A tryptophan on one strand of Takifugu interleukin-17C-2 lies at the heart of the site considered here, between a short helix and a stretch of largely nonpolar sheet. The binder is an 80-residue helical minibinder. Every structure and every effect on binding below is a computed judgement, not a measurement.

Target sequence: MTISLGSLLLFGERPLCAGGSQCVSEDEANQRLERFHKNRPTPTFTDHQTTCEKVRQLFEDVAPQLKGEHMRQRSVSPWRYRIDHNINRSPADIAMAECLCKGCILEQKETHDYNSVSVTTHIKVLYKNPCPDDPGKYLMKHEYFKVSVGCICVEPKRSS

Starting binder sequence: DFLKELLFASFNNPQSLLNFPAIAEHYGVLYGNKSLLKFVEKIETSPKYQKFEKDYAKGKVSPKEVKELMKYFEEELKKQ

Predicted structure:
């Protein structure tokens, strides 16, 4: 019900309204970021200082029930989570798995007969980027973002 | 598709099967997929998985047990 020749609305030519990239205000850009990720939980982590050696020592020095509570800490290819933070992206915080060991922990020792390898996937994210020719305005761009979701223990590839 | 490929890549690898629920959980969180998170909770708390984890901690997992867990995960994954 726009009577207006509300010029912009009916003149909302396809390039401006229907899918062309359009610079928007910072407030509109931030609202779009917020709407994009509203159903995604914010990750929380406390294992920034975990290392391969620390996890290996838990295998040796602690009763099984006192080993790490999370699978990533009990795995032979253990990983920690690190938060990738970008205020100009939705979600702003993405948990990224990081393999702790180069090899695998077998029989309570790190062996290099096997490799810890990241398992990756891609998710769709939304970026807020400055407009080059319109200071104070932003373009919103969807991109695929590569995320490591854990590690597995594999044999190294052999030549011949 | 991703989880199906991951599961089949875990063939003959007890360590990968052990990690499968944790990886599937992170994947479900990334997509906000509540149905997938319920699937993860079901398999992670299942008697088959818990027995597998205990047997793995003892250093002994039979090829039959690996095959049975693979089949169980595959069947549950096909449901959703």
């Amino acid at each position: 019900m726009t009577i207006s020749l509300g010029s912009l609305l009916l003149f909302g030519e396809r390039p401006l309204c229907a899918g062309g990239s359009q610079c928007v205000s910072e407030d509109e850009a931030n609202q779009r970021l917020e709407r994009f990720h509203k159903n995604r939980p914010t990750p929380t982590f406390t294992d920034h200082q975990t290392t391969c050696e620390k996890v290996r020592q838990l295998f040796e020095d602690v009763a099984p029930q006192l080993k790490g509570e999370h699978m990533r800490q009990r795995s032979v290819s253990p990983w920690r989570y690190r938060i990738d933070h970008n205020i100009n992206r939705s979600p702003a915080d993405i948990a990224m798995a990081e393999c702790l060991c180069k090899g695998c922990i077998l029989e309570q020792k790190e062996t290099h007969d096997y490799n810890s390898v990241s398992v990756t996937t891609h998710i769709k994210v939304l970026y807020k980027n400055p407009c080059p020719d319109d200071p104070g305005k932003y373009l919103m761009k969807h991109e695929y973002f590569k995320v490591s979701v854990g590690c597995i223990c594999v044999e190294p590839k052999r030549s011949s | 598709d991703f989880l199906k490929e991951l599961l089949f890549a875990s063939f003959n690898n007890p360590q990968s099967l052990l990690n499968f629920p944790a990886i599937a959980e992170h994947y479900g969180v990334l997509y906000g997929n509540k149905s997938l998170l319920k699937f993860v909770e079901k398999i992670e708390t299942s008697p088959k998985y818990q027995k597998f984890e205990k047997d793995y901690a003892k250093g002994k997992v039979s090829p039959k047990e690996v095959k049975e867990l693979m089949k169980y995960f595959e069947e549950e994954l096909k449901k959703q």

In the starting complex, helix 2 of the binder runs across the site, with N19 and A22 against that tryptophan, target W79, and with I23, H26, Y27, L30 and Y31 along the sheet. Binder F2 joins them from helix 1, while helix 4 faces target M71, R74 and V76. Each mutant is made from the best design so far and compared with it.

A57Q, in binder helix 4, gives a better predicted binder. The alanine has no steady contact with the target, and the longer glutamine only grazes target P64. So faint a contact does not readily explain the gain. The mutation is carried forward.

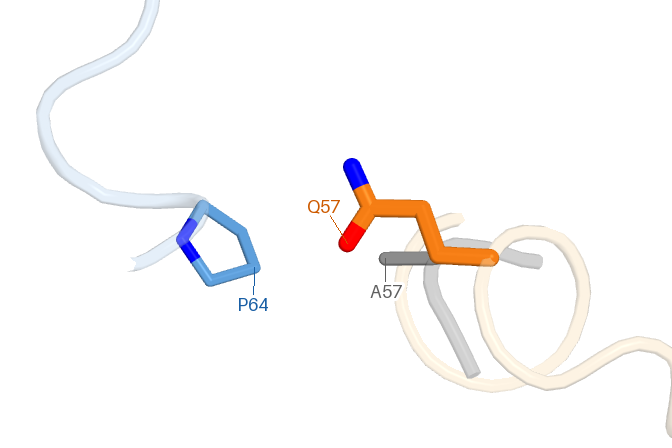
A57Q near target P64, with the old side chain in gray, the new one in orange and target residues in blue. The close-ups each come from a single predicted structure, whose polar contacts are dashed; the discussion ignores those that don't recur across predictions.

The E53H mutant, also in helix 4, is a poorer predicted binder. Binder E53 forms a salt bridge with target R74, which histidine replaces with a hydrogen bond, and elsewhere binder Q15 loses its hydrogen bond to target S75. A mostly neutral imidazole probably complements the arginine less well than a carboxylate does.

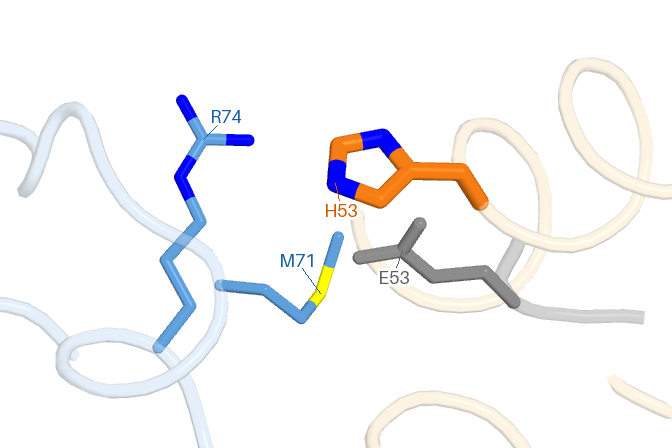
E53H with target M71 and R74.

H26Q, in helix 2, yields a poorer predicted binder. The histidine hydrogen-bonds to target Y81 and to the backbone of A95 and V149, and it lies against all of these residues. Glutamine still rests on Y81 and V149 and keeps the bond to the A95 backbone, but gives up the other hydrogen bonds and the packing on A95. The flat, rigid ring appears to combine shape and polar contacts in a way that a flexible amide only partly copies.

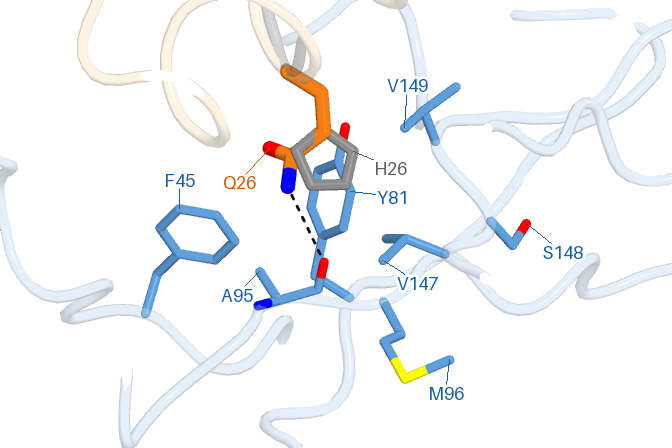
H26Q among target Y81, A95 and V149.

With L30W, further along helix 2, the design is a far poorer predicted binder. The leucine sits against target I123 and V147, a nonpolar patch on the sheet. The mutant cannot be placed on the target with confidence, so its contacts are unknown. Tryptophan is also hydrophobic, which suggests that its bulk or shape is the difficulty.

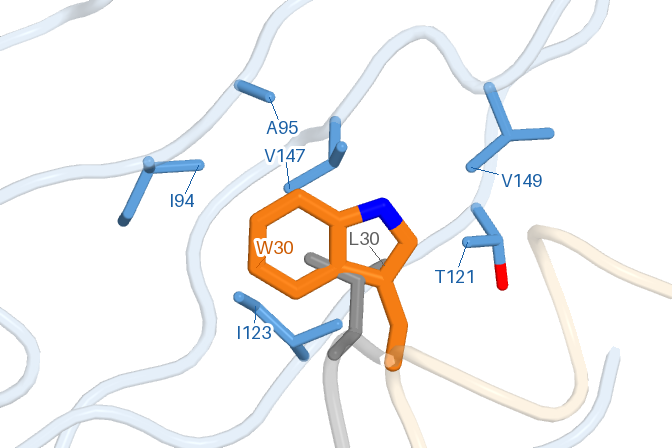
L30W with target I94, A95, I123 and V147.

Q15M, near the start of helix 2, makes a poorer predicted binder. In the best design so far, the glutamine hydrogen-bonds to target S75, S77 and the C153 backbone, and touches V76, I152 and C153. Methionine stays on V76 and C153 and reaches L106 and Y114, but makes no hydrogen bonds. The new nonpolar contacts seem not to compensate for the lost polar ones.

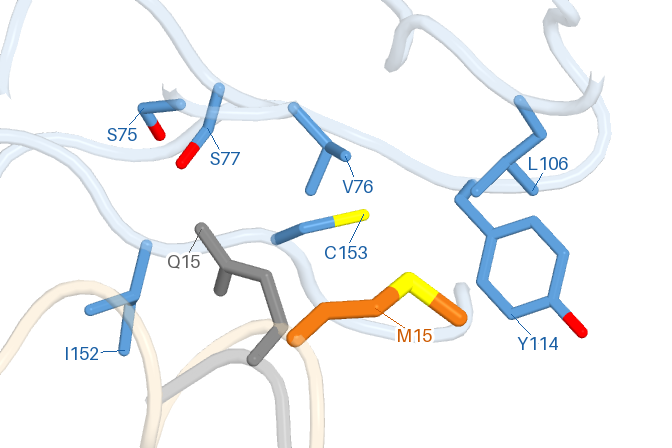
Q15M with target S75, V76, S77, L106, Y114 and C153.

The L30Q mutant is a poorer predicted binder. Instead of lying on target I123 and V147 as leucine does, the glutamine hydrogen-bonds to the backbone of target D93 and A95, and the binder adopts a different pose. A plausible reading is that the amide is ill suited to the nonpolar patch, and that the partners it finds do not make up for leaving it.

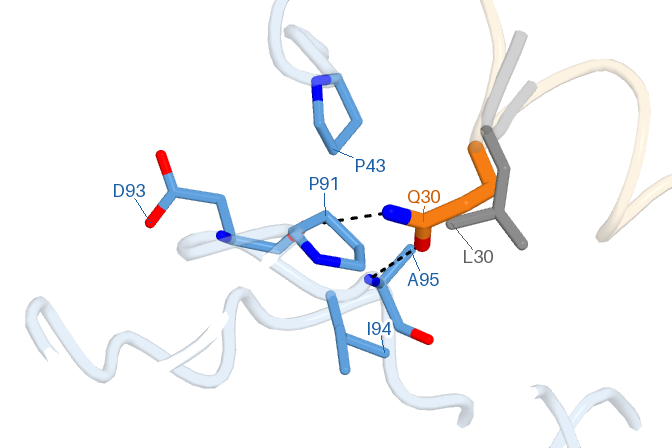
L30Q near target D93 and A95, with the old binder laid onto the new pose.

L6G, in helix 1, produces a poorer predicted binder. The leucine only brushes target V119, and glycine has no lasting contact. The larger changes lie elsewhere: binder F2 comes away from target V119, T121 and V149, while binder P21 and E44 gain contact with target M71. Glycine removes a side chain and tends to destabilize helices, so L6 may matter mainly by holding helix 1, and with it F2, in place.

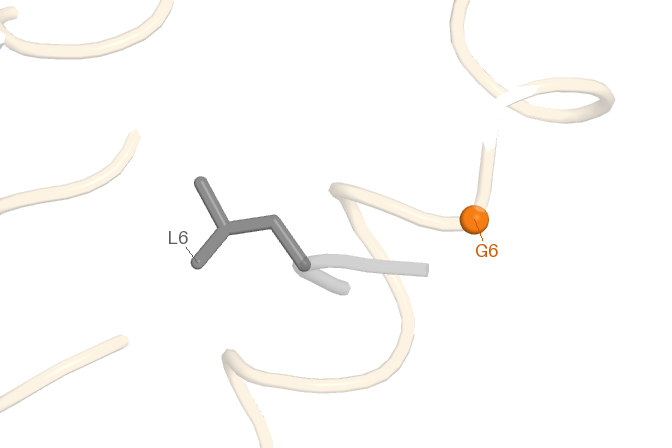
L6G, with the old binder laid onto the new pose and no target residue near enough to draw.

L30D gives a far poorer predicted binder. The leucine contacts with target I123 and V147 are given up for a short, charged side chain, and no reliable pose emerges. Burying a carboxylate on this patch would be costly. Together with the tryptophan and glutamine mutants, this points to a need for a nonpolar side chain of moderate size.

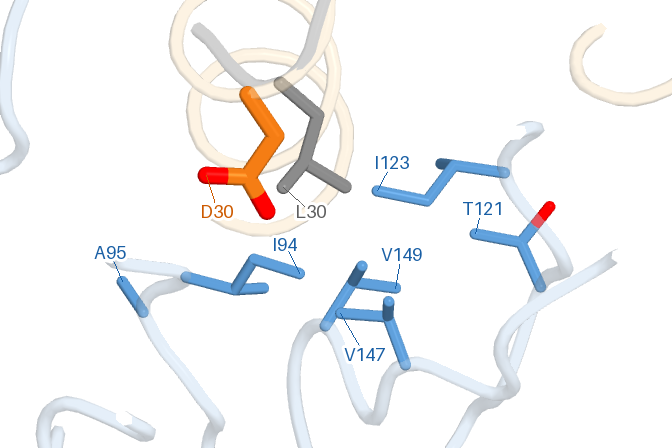
L30D laid onto the earlier design's pose, with target I123 and V147 nearby.

The S16N mutant, in helix 2, is a better predicted binder. Serine scarcely reaches target I152, whereas asparagine lies against I152 and C153 and hydrogen-bonds to the C153 backbone. The interface also adjusts elsewhere. Binder P21 and E44 come to rest on target M71 as binder L18 leaves it, Q15 loses its bond to target S75, and I23 loses contact with target V119. Closer contact with the strand bearing I152 may account for the gain. N16 joins Q57 in the best design so far.

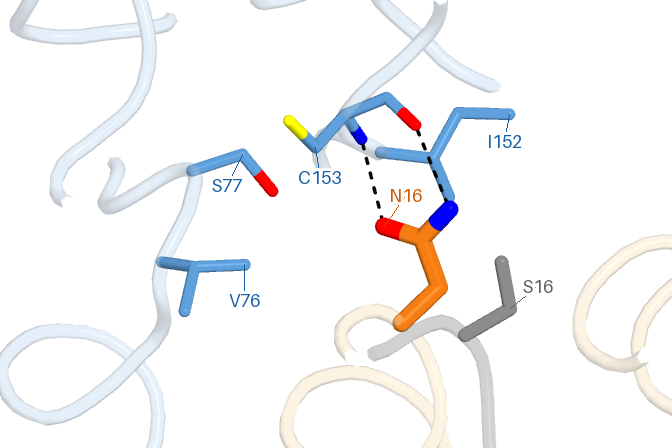
S16N beside target I152 and C153.

E53H, made again on this new background, is a poorer predicted binder. Here the glutamate forms salt bridges with both target K67 and R74, while histidine merely leans on R74. The repeated result supports the inference that this basic part of the target prefers a negative charge opposite it.

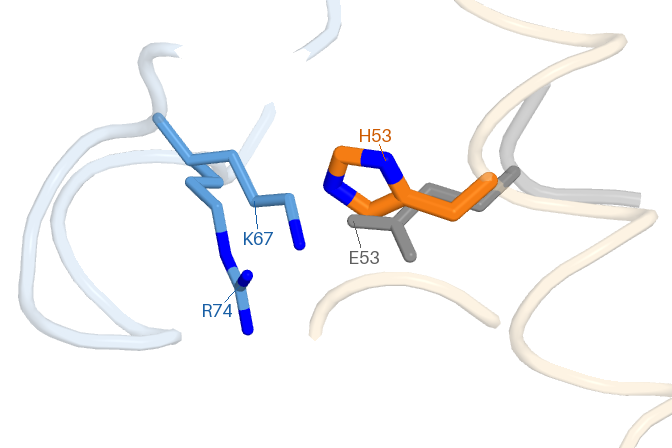
E53H with target K67 and R74.

H26I results in a far poorer predicted binder. On this background the histidine fits against target Y81, A95 and V149 and hydrogen-bonds to the backbone of the latter two. With isoleucine, the placement of the binder is too uncertain for contacts to be read. Its branched side chain cannot form hydrogen bonds, and as it fares worse than glutamine did, polar groups seem important here despite the nonpolar surroundings.

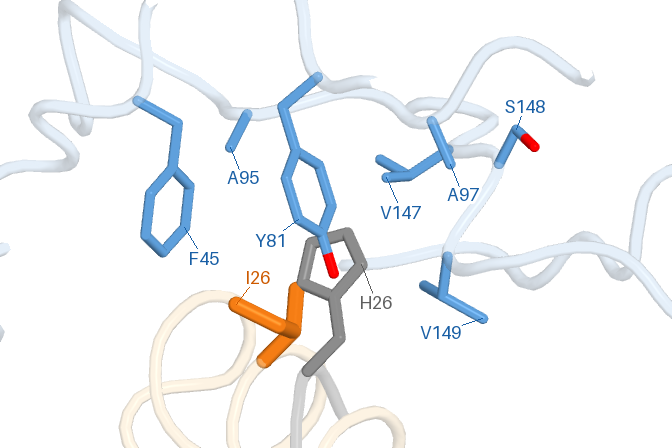
H26I among target Y81, A95 and V149.

V29A, in helix 2, leaves predicted binding about the same. The valine makes only glancing contact with target P41, and alanine makes none that persists. Unlike its neighbor L30, this position appears to contribute little. The valine is retained.

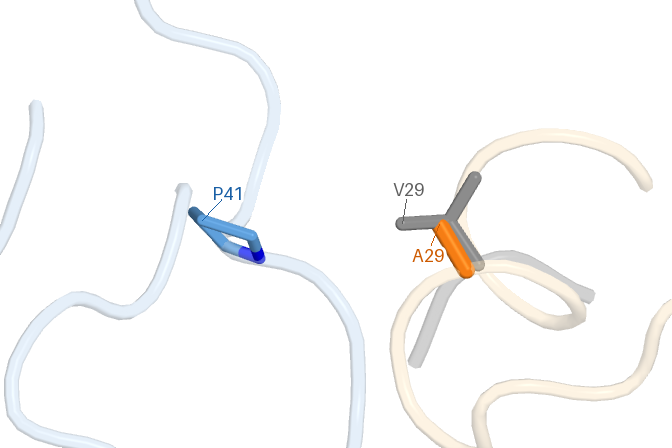
V29A near target P41.

With N19S, in helix 2, the design becomes a better predicted binder. Serine does what asparagine did, hydrogen-bonding to target S75, S77 and the C151 backbone while resting on W79. The differences are in its neighbors: binder Q15 gains a hydrogen bond to the target C153 backbone, A22 reaches target R72, and I23 returns to target V119. The smaller side chain may let the helix settle more closely without sacrificing any polar partner. S19 is carried forward with N16 and Q57.

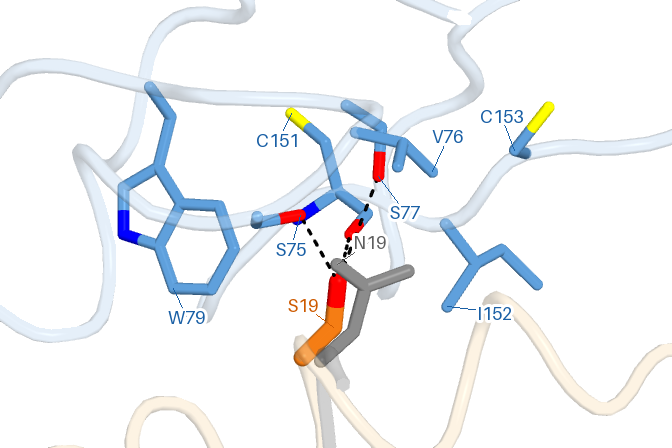
N19S with target S75, S77, W79 and C151.

The N13R mutant, in the loop before helix 2, is a comparable predicted binder. Asparagine just grazes target C153, while arginine lies against V154 and forms a salt bridge with E155. An ion pair at the rim of an interface competes with water, which may be why this one brings no clear benefit. The mutation is not kept.

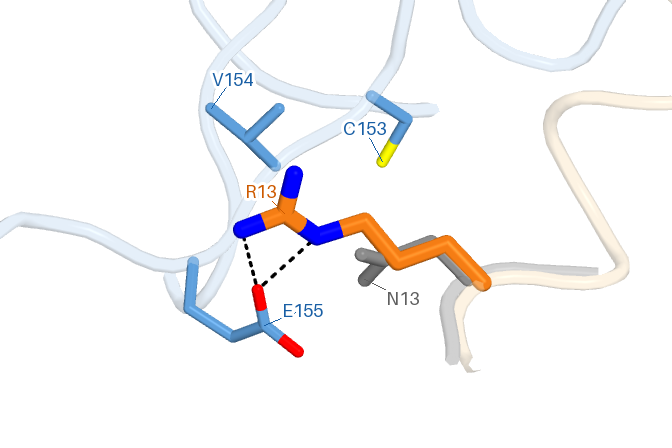
N13R with target C153, V154 and E155.

T45N, in helix 3, has essentially no effect on predicted binding. Neither threonine nor asparagine holds a contact with the target, so a neutral result is unsurprising for this exchange of small polar residues. T45 stays.

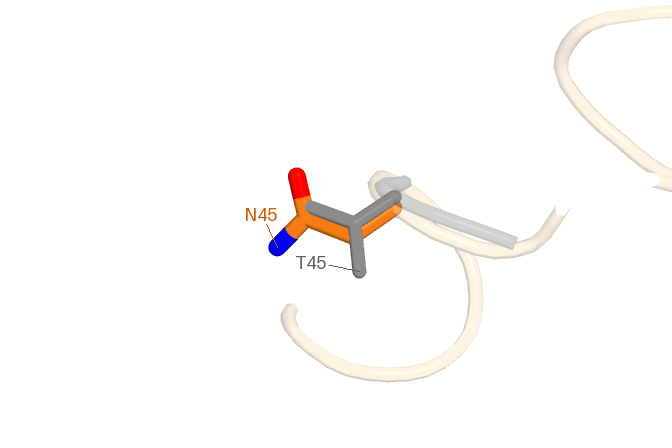
T45N, with no target residue near enough to draw.

E53S makes a poorer predicted binder. The salt bridge to target R74 disappears, and the short serine has no stable contact with the target. Binder E25 gains contact with target M71, evidently without offsetting the loss. Serine and histidine differ in size but both lack a negative charge, the likely reason that neither matches glutamate.

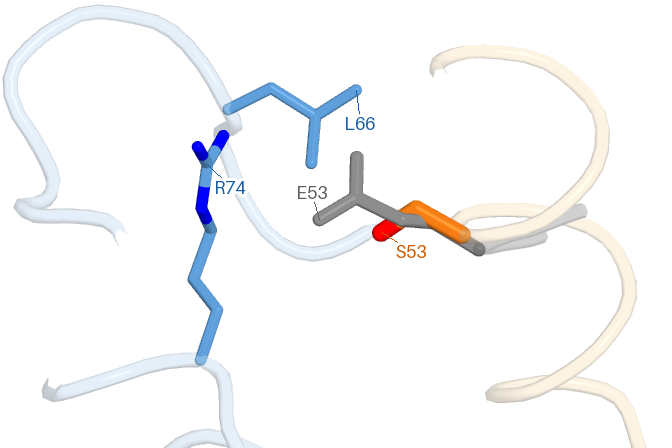
E53S near target L66 and R74.

N16F gives a predicted binder of about equal standing. Asparagine touches target I152 and hydrogen-bonds to the C153 backbone, whereas phenylalanine gives up that bond and spreads over I152 and V154. The bond is therefore apparently replaceable by nonpolar contact. What both residues share, and the original serine lacks, is the reach to engage I152 properly. N16 is retained.

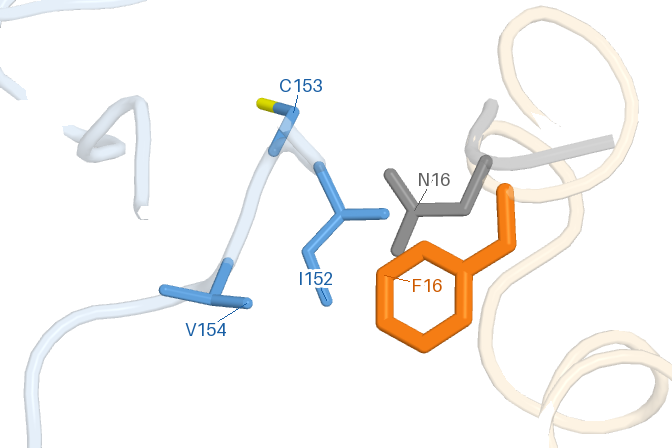
N16F beside target I152, C153 and V154.

The E44H mutant, in helix 3, is neither a better nor a poorer predicted binder. Both side chains lie against target M71, and in the mutant binder E25 touches M71 as well. In contrast to E53, this glutamate forms no salt bridge with the target, so its charge seems dispensable. E44 remains in place.

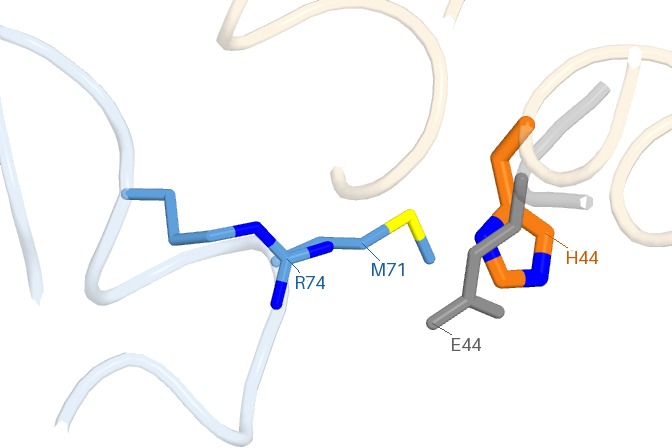
E44H with target M71 and R74.

S19D yields a far poorer predicted binder. Aspartate keeps the hydrogen bonds to target S75 and S77 and the contact with W79, but loses the bond to the C151 backbone. Binder Q15 also loses its packing and backbone bond at target C153, and A22 comes off target M71. Size alone is an unlikely cause, since the similarly sized asparagine makes the C151 bond. Serine and asparagine are neutral and can donate a hydrogen bond, whereas aspartate cannot donate and probably pays a penalty for burying its charge.

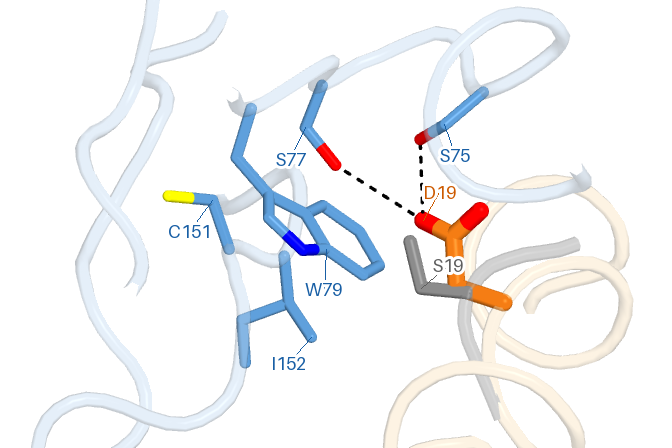
S19D with target S75, S77, W79 and C151.

The best design overall carries S16N, N19S and A57Q. It is a far better predicted binder than the starting design, and its interface is modelled with confidence. In this complex, binder Q57 rests on target F59.

Final binder sequence: DFLKELLFASFNNPQNLLSFPAIAEHYGVLYGNKSLLKFVEKIETSPKYQKFEKDYQKGKVSPKEVKELMKYFEEELKKQ

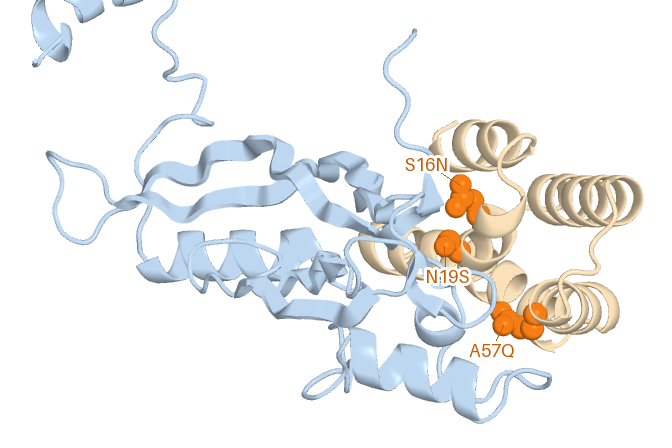
The whole final complex, with the target in pale blue, the binder in pale orange and the side chains that differ from the start as orange spheres.

For this target, the predictions favor an interface carried by binder helix 2, polar at one end and more hydrophobic at the other. Position 19 is best served by a small, neutral hydrogen-bond donor such as serine, facing target S75, S77, W79 and the C151 backbone. Glutamine is preferred to methionine at 15, and position 16 benefits from enough reach to engage target I152, whether as asparagine or phenylalanine. Further along, the predictions favor histidine at 26, where it both packs and hydrogen-bonds among target Y81, A95 and V149, and leucine at 30, on target I123 and V147. Binder A22, I23, Y27 and Y31 complete this face, although their alternatives are untested.

Outside helix 2, the predictions favor an acidic residue at 53 opposite target R74, glutamine over alanine at 57, and a helix 1 that keeps F2 on the sheet. Positions 13, 29, 44 and 45 tolerate the substitutions tried. The changes to avoid are a negative charge at 19 or 30, a bulky or polar residue at 30, loss of hydrogen bonding at 15 or 26, loss of the charge at 53, and glycine at 6.